An aspartate on a surface loop marks this site on a DUF1330 domain-containing protein from Alphaproteobacteria, flanked by small polar residues and a strand bearing a valine. An 85-residue minibinder meets it with its second and third helices. All structures and outcomes here are unverified predictions from a structural model, not measurements.

The target sequence is: MAKGYIVGLITITDPEAYKPYMVQTSEIINSYGGRYLIRGGDKTVAEGEVSFDRVVVIEFDSIEKARAFYDDANYAETRKIRQNNSVGAILQVVGFDPT

The starting binder is: SEAALLAAPDEDLSPEQRRRKAVLRVKLMVPRIKDFQKRANEAELRQTVRILKNKVEENASNPEATAILREKIADLQADIERMSQ

Modelled complex:
Amino acid sequence: MAKGYIVGLITITDPEAYKPYMVQTSEIINSYGGRYLIRGGDKTVAEGEVSFDRVVVIEFDSIEKARAFYDDANYAETRKIRQNNSVGAILQVVGFDPT
Amino acid sequence: SEAALLAAPDEDLSPEQRRRKAVLRVKLMVPRIKDFQKRANEAELRQTVRILKNKVEENASNPEATAILREKIADLQADIERMSQ
């Protein structure tokens, strides 16, 4: 079965106001069996030009799980913190299934 | 100091100190947005304007903070205008 991913490509505009989002969101992600693969790690732009400065990658057992996380009622409230304190995109991506 | 004020919890601050803290936080946002603005597309600039308008509402009782925010909003809107023509 292909995994499902949430990919965040963002710039944090107000780091202090953003902090509660990181804590609250990780709790919800864990309840859907998600795990962070990338959480704002240092990056180097090897080619091209991008606007965002933070990459987040979260893996779930399926795309349905990733979407269920995003549609969660508690996350719907919690993501307002991100939306008010960062700019960018959140992607829901089907993983490559090599089998 | 400014660093001490930014670090202090709001409940430890007087109303005047809270207003100053809010101004300092808004001032810290401006250079971050200016750097991002150099590489942002129109959709990202519009998203930034929405965020700053929300910050204006949150700071409605703080004229110094809202003045800084409104100036940056106008600057972003000028860029959006140029991109859309």
């Amino acid at each position: 079965m292909a995994k499902g991913y949430i990919v965040g490509l963002i710039t944090i505009t107000d780091p202090e106001a953003y902090k509660p989002y990181m804590v609250q969101t990780s709790e919800i992600i864990n309840s859907y069996g998600g795990r962070y693969l990338i959480r704002g790690g240092d990056k180097t732009v090897a080619e091209g030009e991008v606007s965002f400065d933070r990459v987040v990658v979260i893996e779930f057992d399926s795309i349905e799980k990733a979407r269920a996380f995003y549609d969660d009622a508690n996350y719907a409230e919690t993501r307002k913190i991100r939306q008010n304190n960062s700019v960018g995109a959140i992607l829901q991506v089907v993983g490559f299934d090599p089998t | 100091s400014e660093a001490a004020l930014l670090a202090a919890p709001d409940e430890d601050l007087s109303p005047e100190q809270r207003r100053r803290k809010a101004v300092l936080r808004v001032k810290l946002m401006v250079p971050r947005i200016k750097d991002f603005q150099k590489r942002a597309n129109e959709a990202e600039l519009r998203q930034t304007v929405r965020i700053l308008k929300n910050k204006v509402e949150e700071n409605a009782s703080n004229p110094e903070a809202t003045a800084i925010l409104r100036e940056k909003i106008a600057d972003l809107q000028a860029d959006i205008e140029r991109m859309s023509q």

Every substitution is in the binder, and each variant is compared with the parent sequence, the best design up to that point.

## Methionine at 44

Glu44, on helix 3, hydrogen-bonds to target Ser51 and rests against target Val87. What does glutamate 44 to methionine do to the strength of the complex?

It is predicted to weaken it. Methionine touches target Ser51 and Gly88 but loses the hydrogen bond, a likely cause. Binder Phe36 also loses contact with that serine.

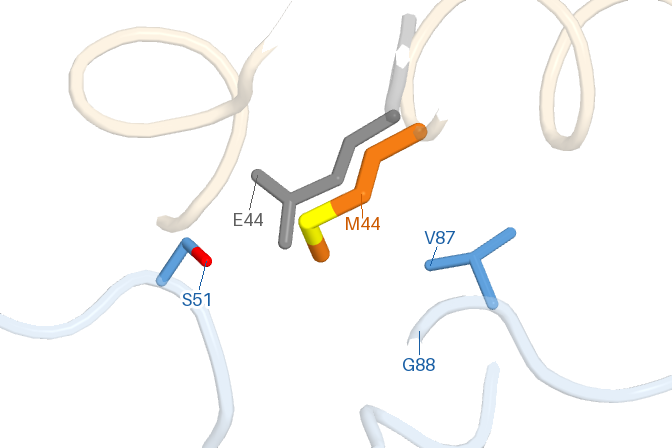
Glutamate 44 to methionine near target Ser51, Val87 and Gly88, with the old side chain gray, the new one orange and target residues blue. Throughout, dashed lines are the polar contacts of just the one model drawn; the discussion ignores those that don't recur across predictions.

## Histidine at 29, glutamine at 48

Met29, on helix 2, lies against target Asp14, while Thr48, on helix 3, grazes target Val87. Do methionine 29 to histidine and threonine 48 to glutamine together gain affinity?

No, predicted affinity falls sharply. Neither new residue can be placed reliably, so contacts offer no explanation.

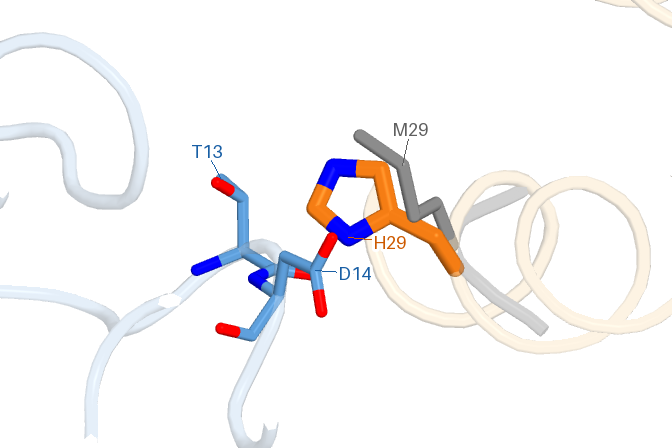
Methionine 29 to histidine, overlaid on the parent's pose, near target Thr13 and Asp14.

## Leucine at 44

Does glutamate 44 to leucine, replacing the hydrogen-bond partner of target Ser51, damage the interface?

Yes, predicted binding suffers. Leucine still meets target Val87 but cannot bond to the serine, which binder Phe36 again leaves. Hydrophobic contact seems a poor substitute.

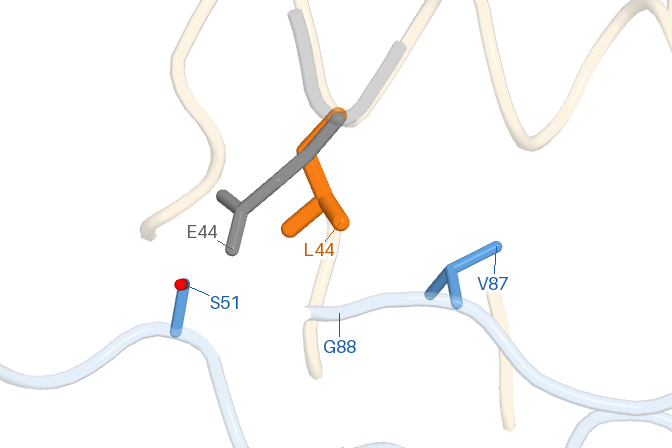
Glutamate 44 to leucine near target Ser51, Val87 and Gly88.

## Glutamate at 32, leucine at 51

Arg32, on helix 2, hydrogen-bonds to the backbone of target Ile12 and touches target Pro15. Ile51, on helix 3, meets target Asn84. Would arginine 32 to glutamate with isoleucine 51 to leucine be a gain or a loss?

A predicted loss. Leucine extends its contacts to target Asn85 and Ser86, but glutamate only skims target Ile12 and Thr13. The missing backbone bond may matter, though neither substitution is isolated.

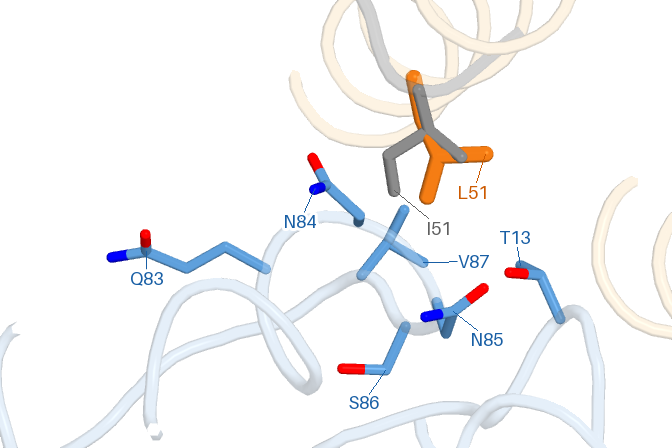
Isoleucine 51 to leucine near target Thr13 and the stretch from Gln83 to Val87.

## Arginine at 51

What would you expect from isoleucine 51 to arginine, at the binder's contact with target Asn84?

Weaker binding is predicted. The arginine has no dependable modelled position, so it is only a guess that a long, charged side chain fits poorly.

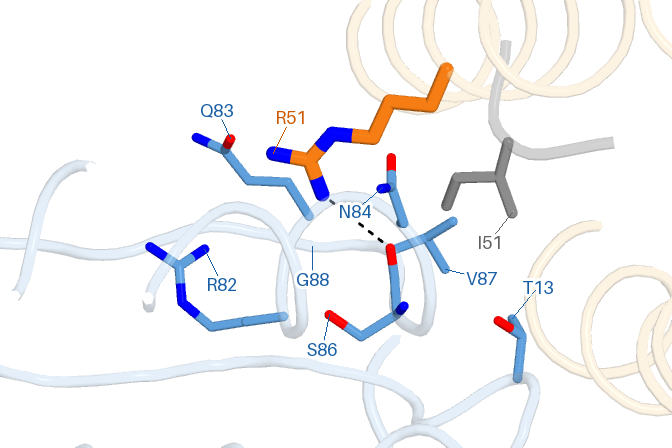
Isoleucine 51 to arginine near target Gln83, Asn84 and Val87.

## Lysine at 25, leucine at 50

Arg25, on helix 2, forms a salt bridge with target Asp14. Arg50, on helix 3, brushes target Gln83 and Asn84. What do arginine 25 to lysine and arginine 50 to leucine do to the complex?

They weaken it in the model. Lysine keeps the charge but hardly reaches the aspartate, and leucine finds no lasting partner. The lost salt bridge is a plausible contributor.

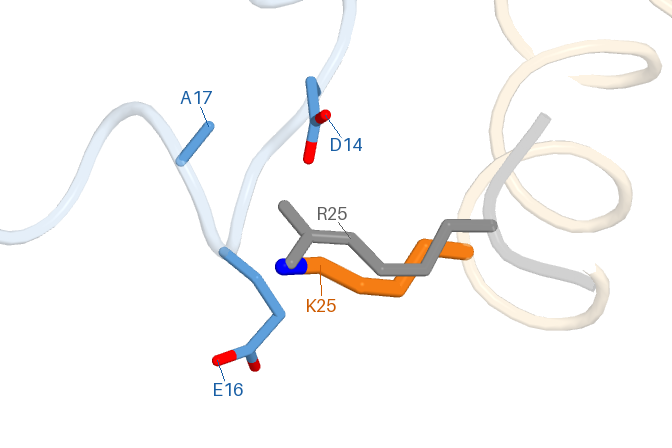
Arginine 25 to lysine near target Asp14, Glu16 and Ala17.

## Alanine at 32, tyrosine at 47

Arg32 bonds to the backbone of target Ile12. Gln47, on helix 3, bonds to that of target Gly88 and touches target Val87. Does arginine 32 to alanine with glutamine 47 to tyrosine improve affinity?

No, computed affinity drops. Alanine touches target Thr13, and tyrosine makes only glancing contact. Both backbone bonds disappear, and binder Arg39 loses its own to target Val50, so the cost may be shared.

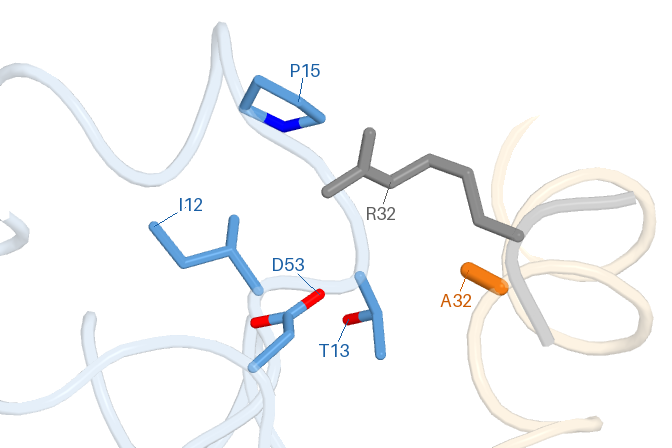
Arginine 32 to alanine near target Ile12, Thr13, Pro15 and Asp53.

## Valine at 29

Does methionine 29 to valine, at the position resting on target Asp14, harm the interface?

No, it is predicted to benefit binding. Valine keeps that contact, and binder Ile33 now reaches target Thr13. A shorter side chain may let the helix settle against the loop. Val29 is carried forward.

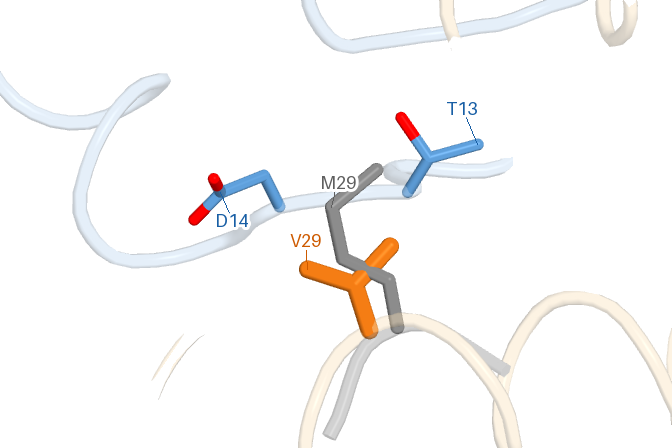
Methionine 29 to valine near target Thr13 and Asp14.

## Valine at 51, methionine at 72

Binder Ile51 touches target Asn84, whereas Lys72, on helix 4, has no steady target partner. Would isoleucine 51 to valine with lysine 72 to methionine be a gain or a loss?

A predicted gain, and both join the parent sequence. Valine still meets the asparagine and methionine stays off the interface, so the contacts do not reveal why.

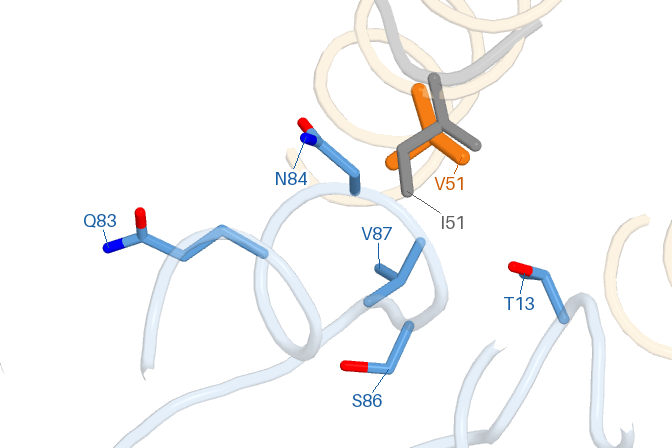
Isoleucine 51 to valine near target Thr13, Asn84 and Val87.

## Methionine at 29, isoleucine at 51

Binder Val29 and Val51 touch target Asp14 and Asn84, respectively. What would you expect from valine 29 to methionine with valine 51 to isoleucine?

These reversions are predicted to weaken binding. Both contacts survive and methionine adds target Thr13, while the backbone bond from binder Arg39 moves from target Ser51 to Val50. Smaller side chains seem preferable at one or both positions.

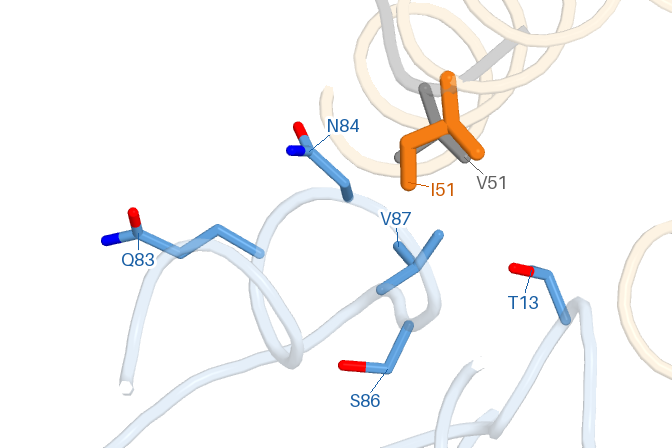
Valine 51 to isoleucine near target Thr13, Asn84 and Val87.

## Asparagine at 25, tyrosine at 36

Arg25 pairs with target Asp14 and now also touches target Glu16. Phe36, on helix 2, covers target Thr11, Ser51 and Val87. What do arginine 25 to asparagine and phenylalanine 36 to tyrosine do to the complex?

They greatly weaken it in the model. Tyrosine keeps the ring's contacts, but asparagine loses the aspartate, and binder Glu44 and Val51 lose their packing. Either the missing salt bridge or the added hydroxyl could contribute.

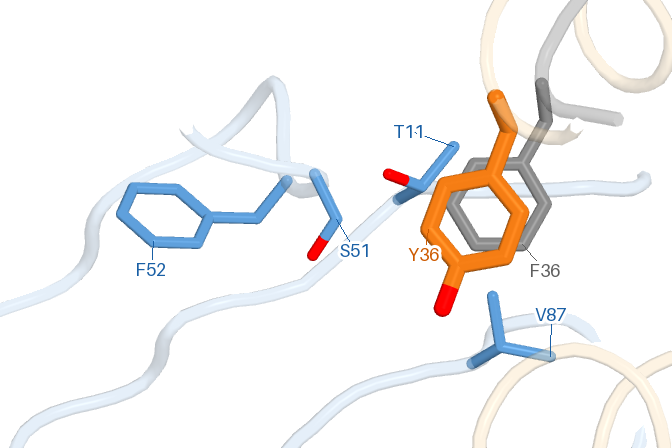
Phenylalanine 36 to tyrosine near target Thr11, Ser51, Phe52 and Val87.

## Tyrosines at 25 and 29

Binder Arg25 and Val29 both contact target Asp14. Do arginine 25 to tyrosine and valine 29 to tyrosine gain affinity?

No, predicted affinity drops steeply. Tyr29 hydrogen-bonds to the aspartate, but Tyr25 touches only target Glu16. Binder Glu44 and Val51 again lose packing, suggesting that the bulky rings shift the binder.

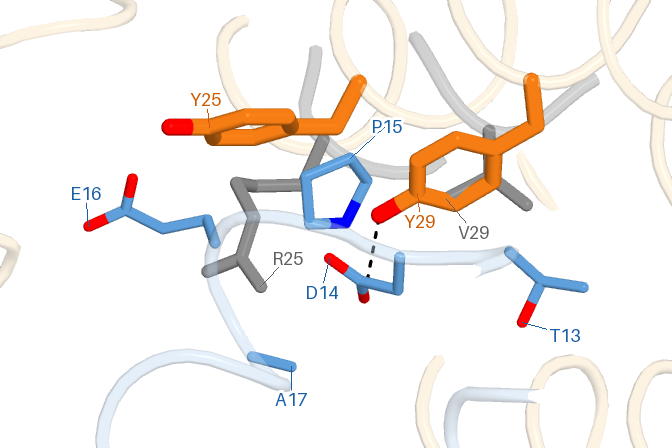
Arginine 25 to tyrosine and valine 29 to tyrosine along target Thr13 to Ala17.

## Leucine at 36, aspartate at 54

Phe36 spans target Thr11, Ser51 and Val87, and Asn54, on helix 3, hydrogen-bonds to target Asn84. Do phenylalanine 36 to leucine and asparagine 54 to aspartate damage the interface?

Yes, modelled binding suffers. Leucine misses the serine, and aspartate scarcely touches the asparagine. Either loss might be responsible.

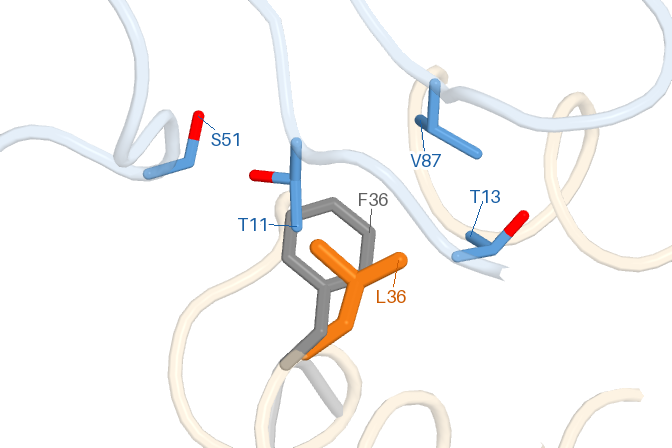
Phenylalanine 36 to leucine near target Thr11, Thr13, Ser51 and Val87.

## Glycine at 31

Pro31, on helix 2, makes no lasting contact with the target. Would proline 31 to glycine be a gain or a loss?

A predicted gain, which is carried forward. Glycine also stays off the interface, but binder Asn54 now packs against target Asn84. Proline can kink a helix, so its removal may ease the binder's fit.

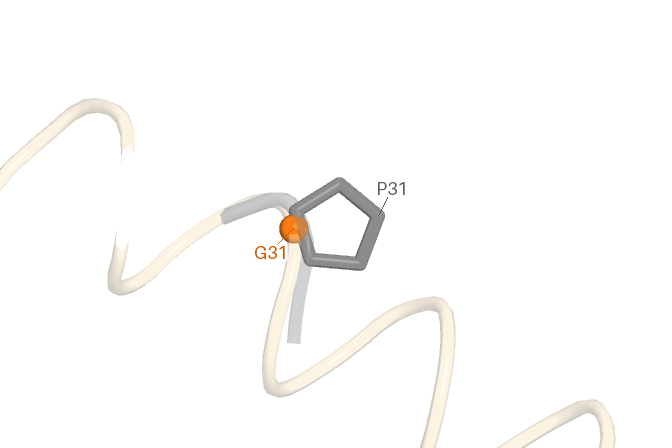
Proline 31 to glycine, with no target residue close enough to draw.

## Histidine at 25, aspartate at 47

Arg25 pairs with target Asp14, and Gln47 bonds to the backbone of target Gly88. What would you expect from arginine 25 to histidine with glutamine 47 to aspartate?

Little change is predicted, and the parent sequence stays. Histidine hydrogen-bonds to target Asp14, perhaps standing in for the salt bridge. Asp47 keeps only its contact with target Val87, while binder Arg50 gains a backbone bond to target Gln83.

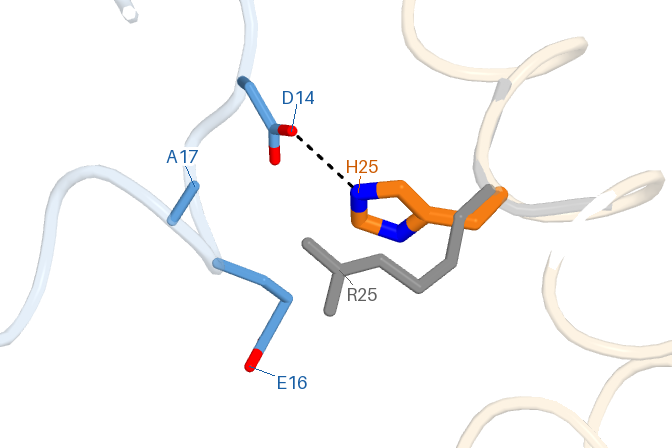
Arginine 25 to histidine near target Asp14, Glu16 and Ala17.

## Tyrosine at 54

Asn54 rests against target Asn84. What does asparagine 54 to tyrosine do to the strength of the complex?

Nothing notable in the model, so it is not kept. The ring meets the same residue and apparently adds little.

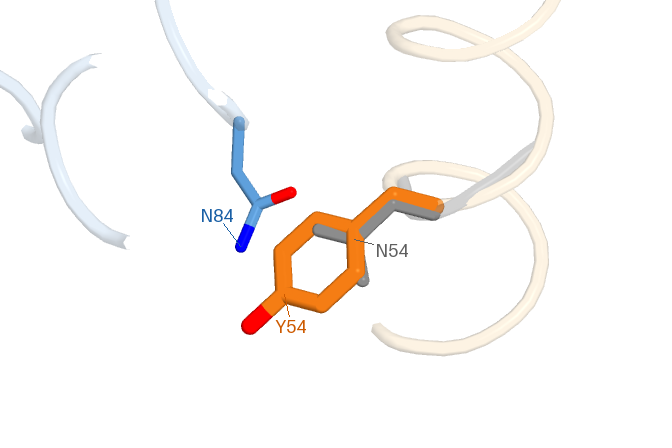
Asparagine 54 to tyrosine beside target Asn84.

## Threonine at 44

Glu44 still bonds to target Ser51 and touches target Val87. Is glutamate 44 to threonine a gain-of-affinity substitution?

No, it greatly reduces predicted affinity. Threonine keeps the valine contact but is probably too short to reach the serine. Binder Phe36 and Arg39 lose interactions with that serine too, and binder Ile33 leaves target Thr13.

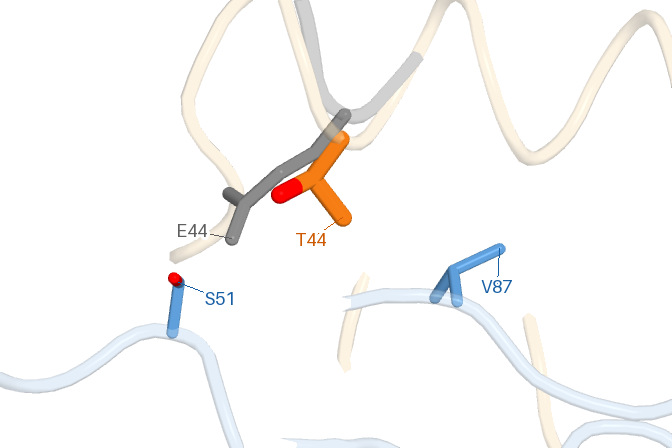
Glutamate 44 to threonine near target Ser51 and Val87.

## Leucine at 44 in the current parent

With Val29, Gly31, Val51 and Met72 in the binder, does glutamate 44 to leucine, at the partner of target Ser51, damage the interface?

Yes, predicted binding suffers again. Leucine touches only target Val87, while binder Phe36 loses its packing on the serine and Arg39 its backbone bond there. The glutamate appears to organize this patch.

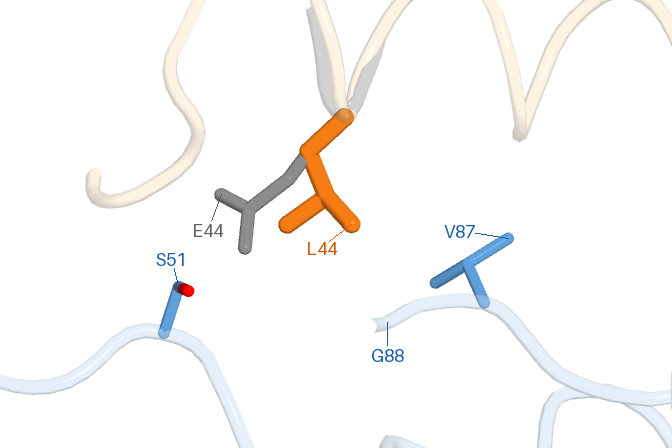
Glutamate 44 to leucine near target Ser51, Val87 and Gly88.

## Lysine at 39

Arg39, on helix 2, touches target Ser51 and bonds to its backbone. Would arginine 39 to lysine be a gain or a loss?

Neither, by prediction, and the parent sequence stays. Lysine reproduces both interactions, so either long hydrogen-bond donor seems adequate.

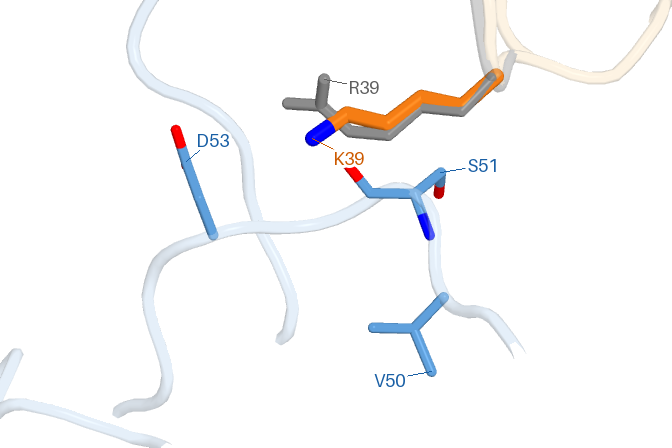
Arginine 39 to lysine near target Val50, Ser51 and Asp53.

## What the target wants

The best design carries methionine 29 to valine, proline 31 to glycine, isoleucine 51 to valine and lysine 72 to methionine. It is predicted to bind far better than the start, with a confidently modelled interface.

Its sequence is: SEAALLAAPDEDLSPEQRRRKAVLRVKLVVGRIKDFQKRANEAELRQTVRVLKNKVEENASNPEATAILREMIADLQADIERMSQ

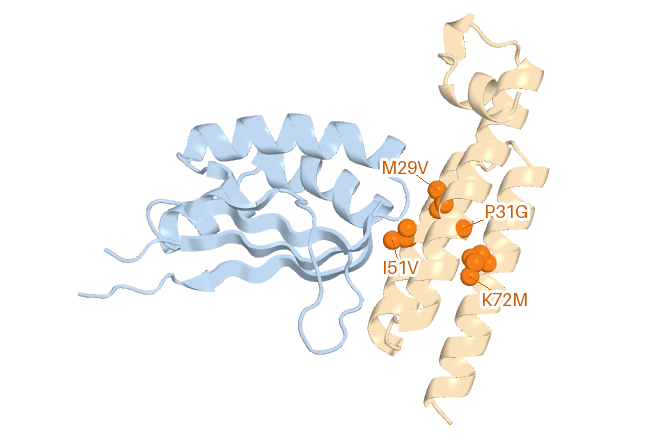
The final complex, with the target pale blue, the binder pale orange and side chains that differ from the start as orange spheres.

Around target Asp14, the predictions favor arginine at binder position 25, or possibly histidine, and a compact valine at 29. Binder Lys55 supplies another salt bridge, though it is never varied.

Around target Ser51 and Val87, they most clearly favor glutamate at binder position 44, supported by phenylalanine at 36 and arginine or lysine at 39. Binder Arg32 seems worth keeping for its bond to the backbone of target Ile12, though the evidence for it and for Phe36 comes only from paired substitutions.

Beside target Asn84, they lean toward a small hydrophobic residue at binder position 51 and accept asparagine or tyrosine at 54. They disfavor hydrophobic or short side chains at binder position 44, arginine at 51, paired tyrosines at 25 and 29, and proline at 31.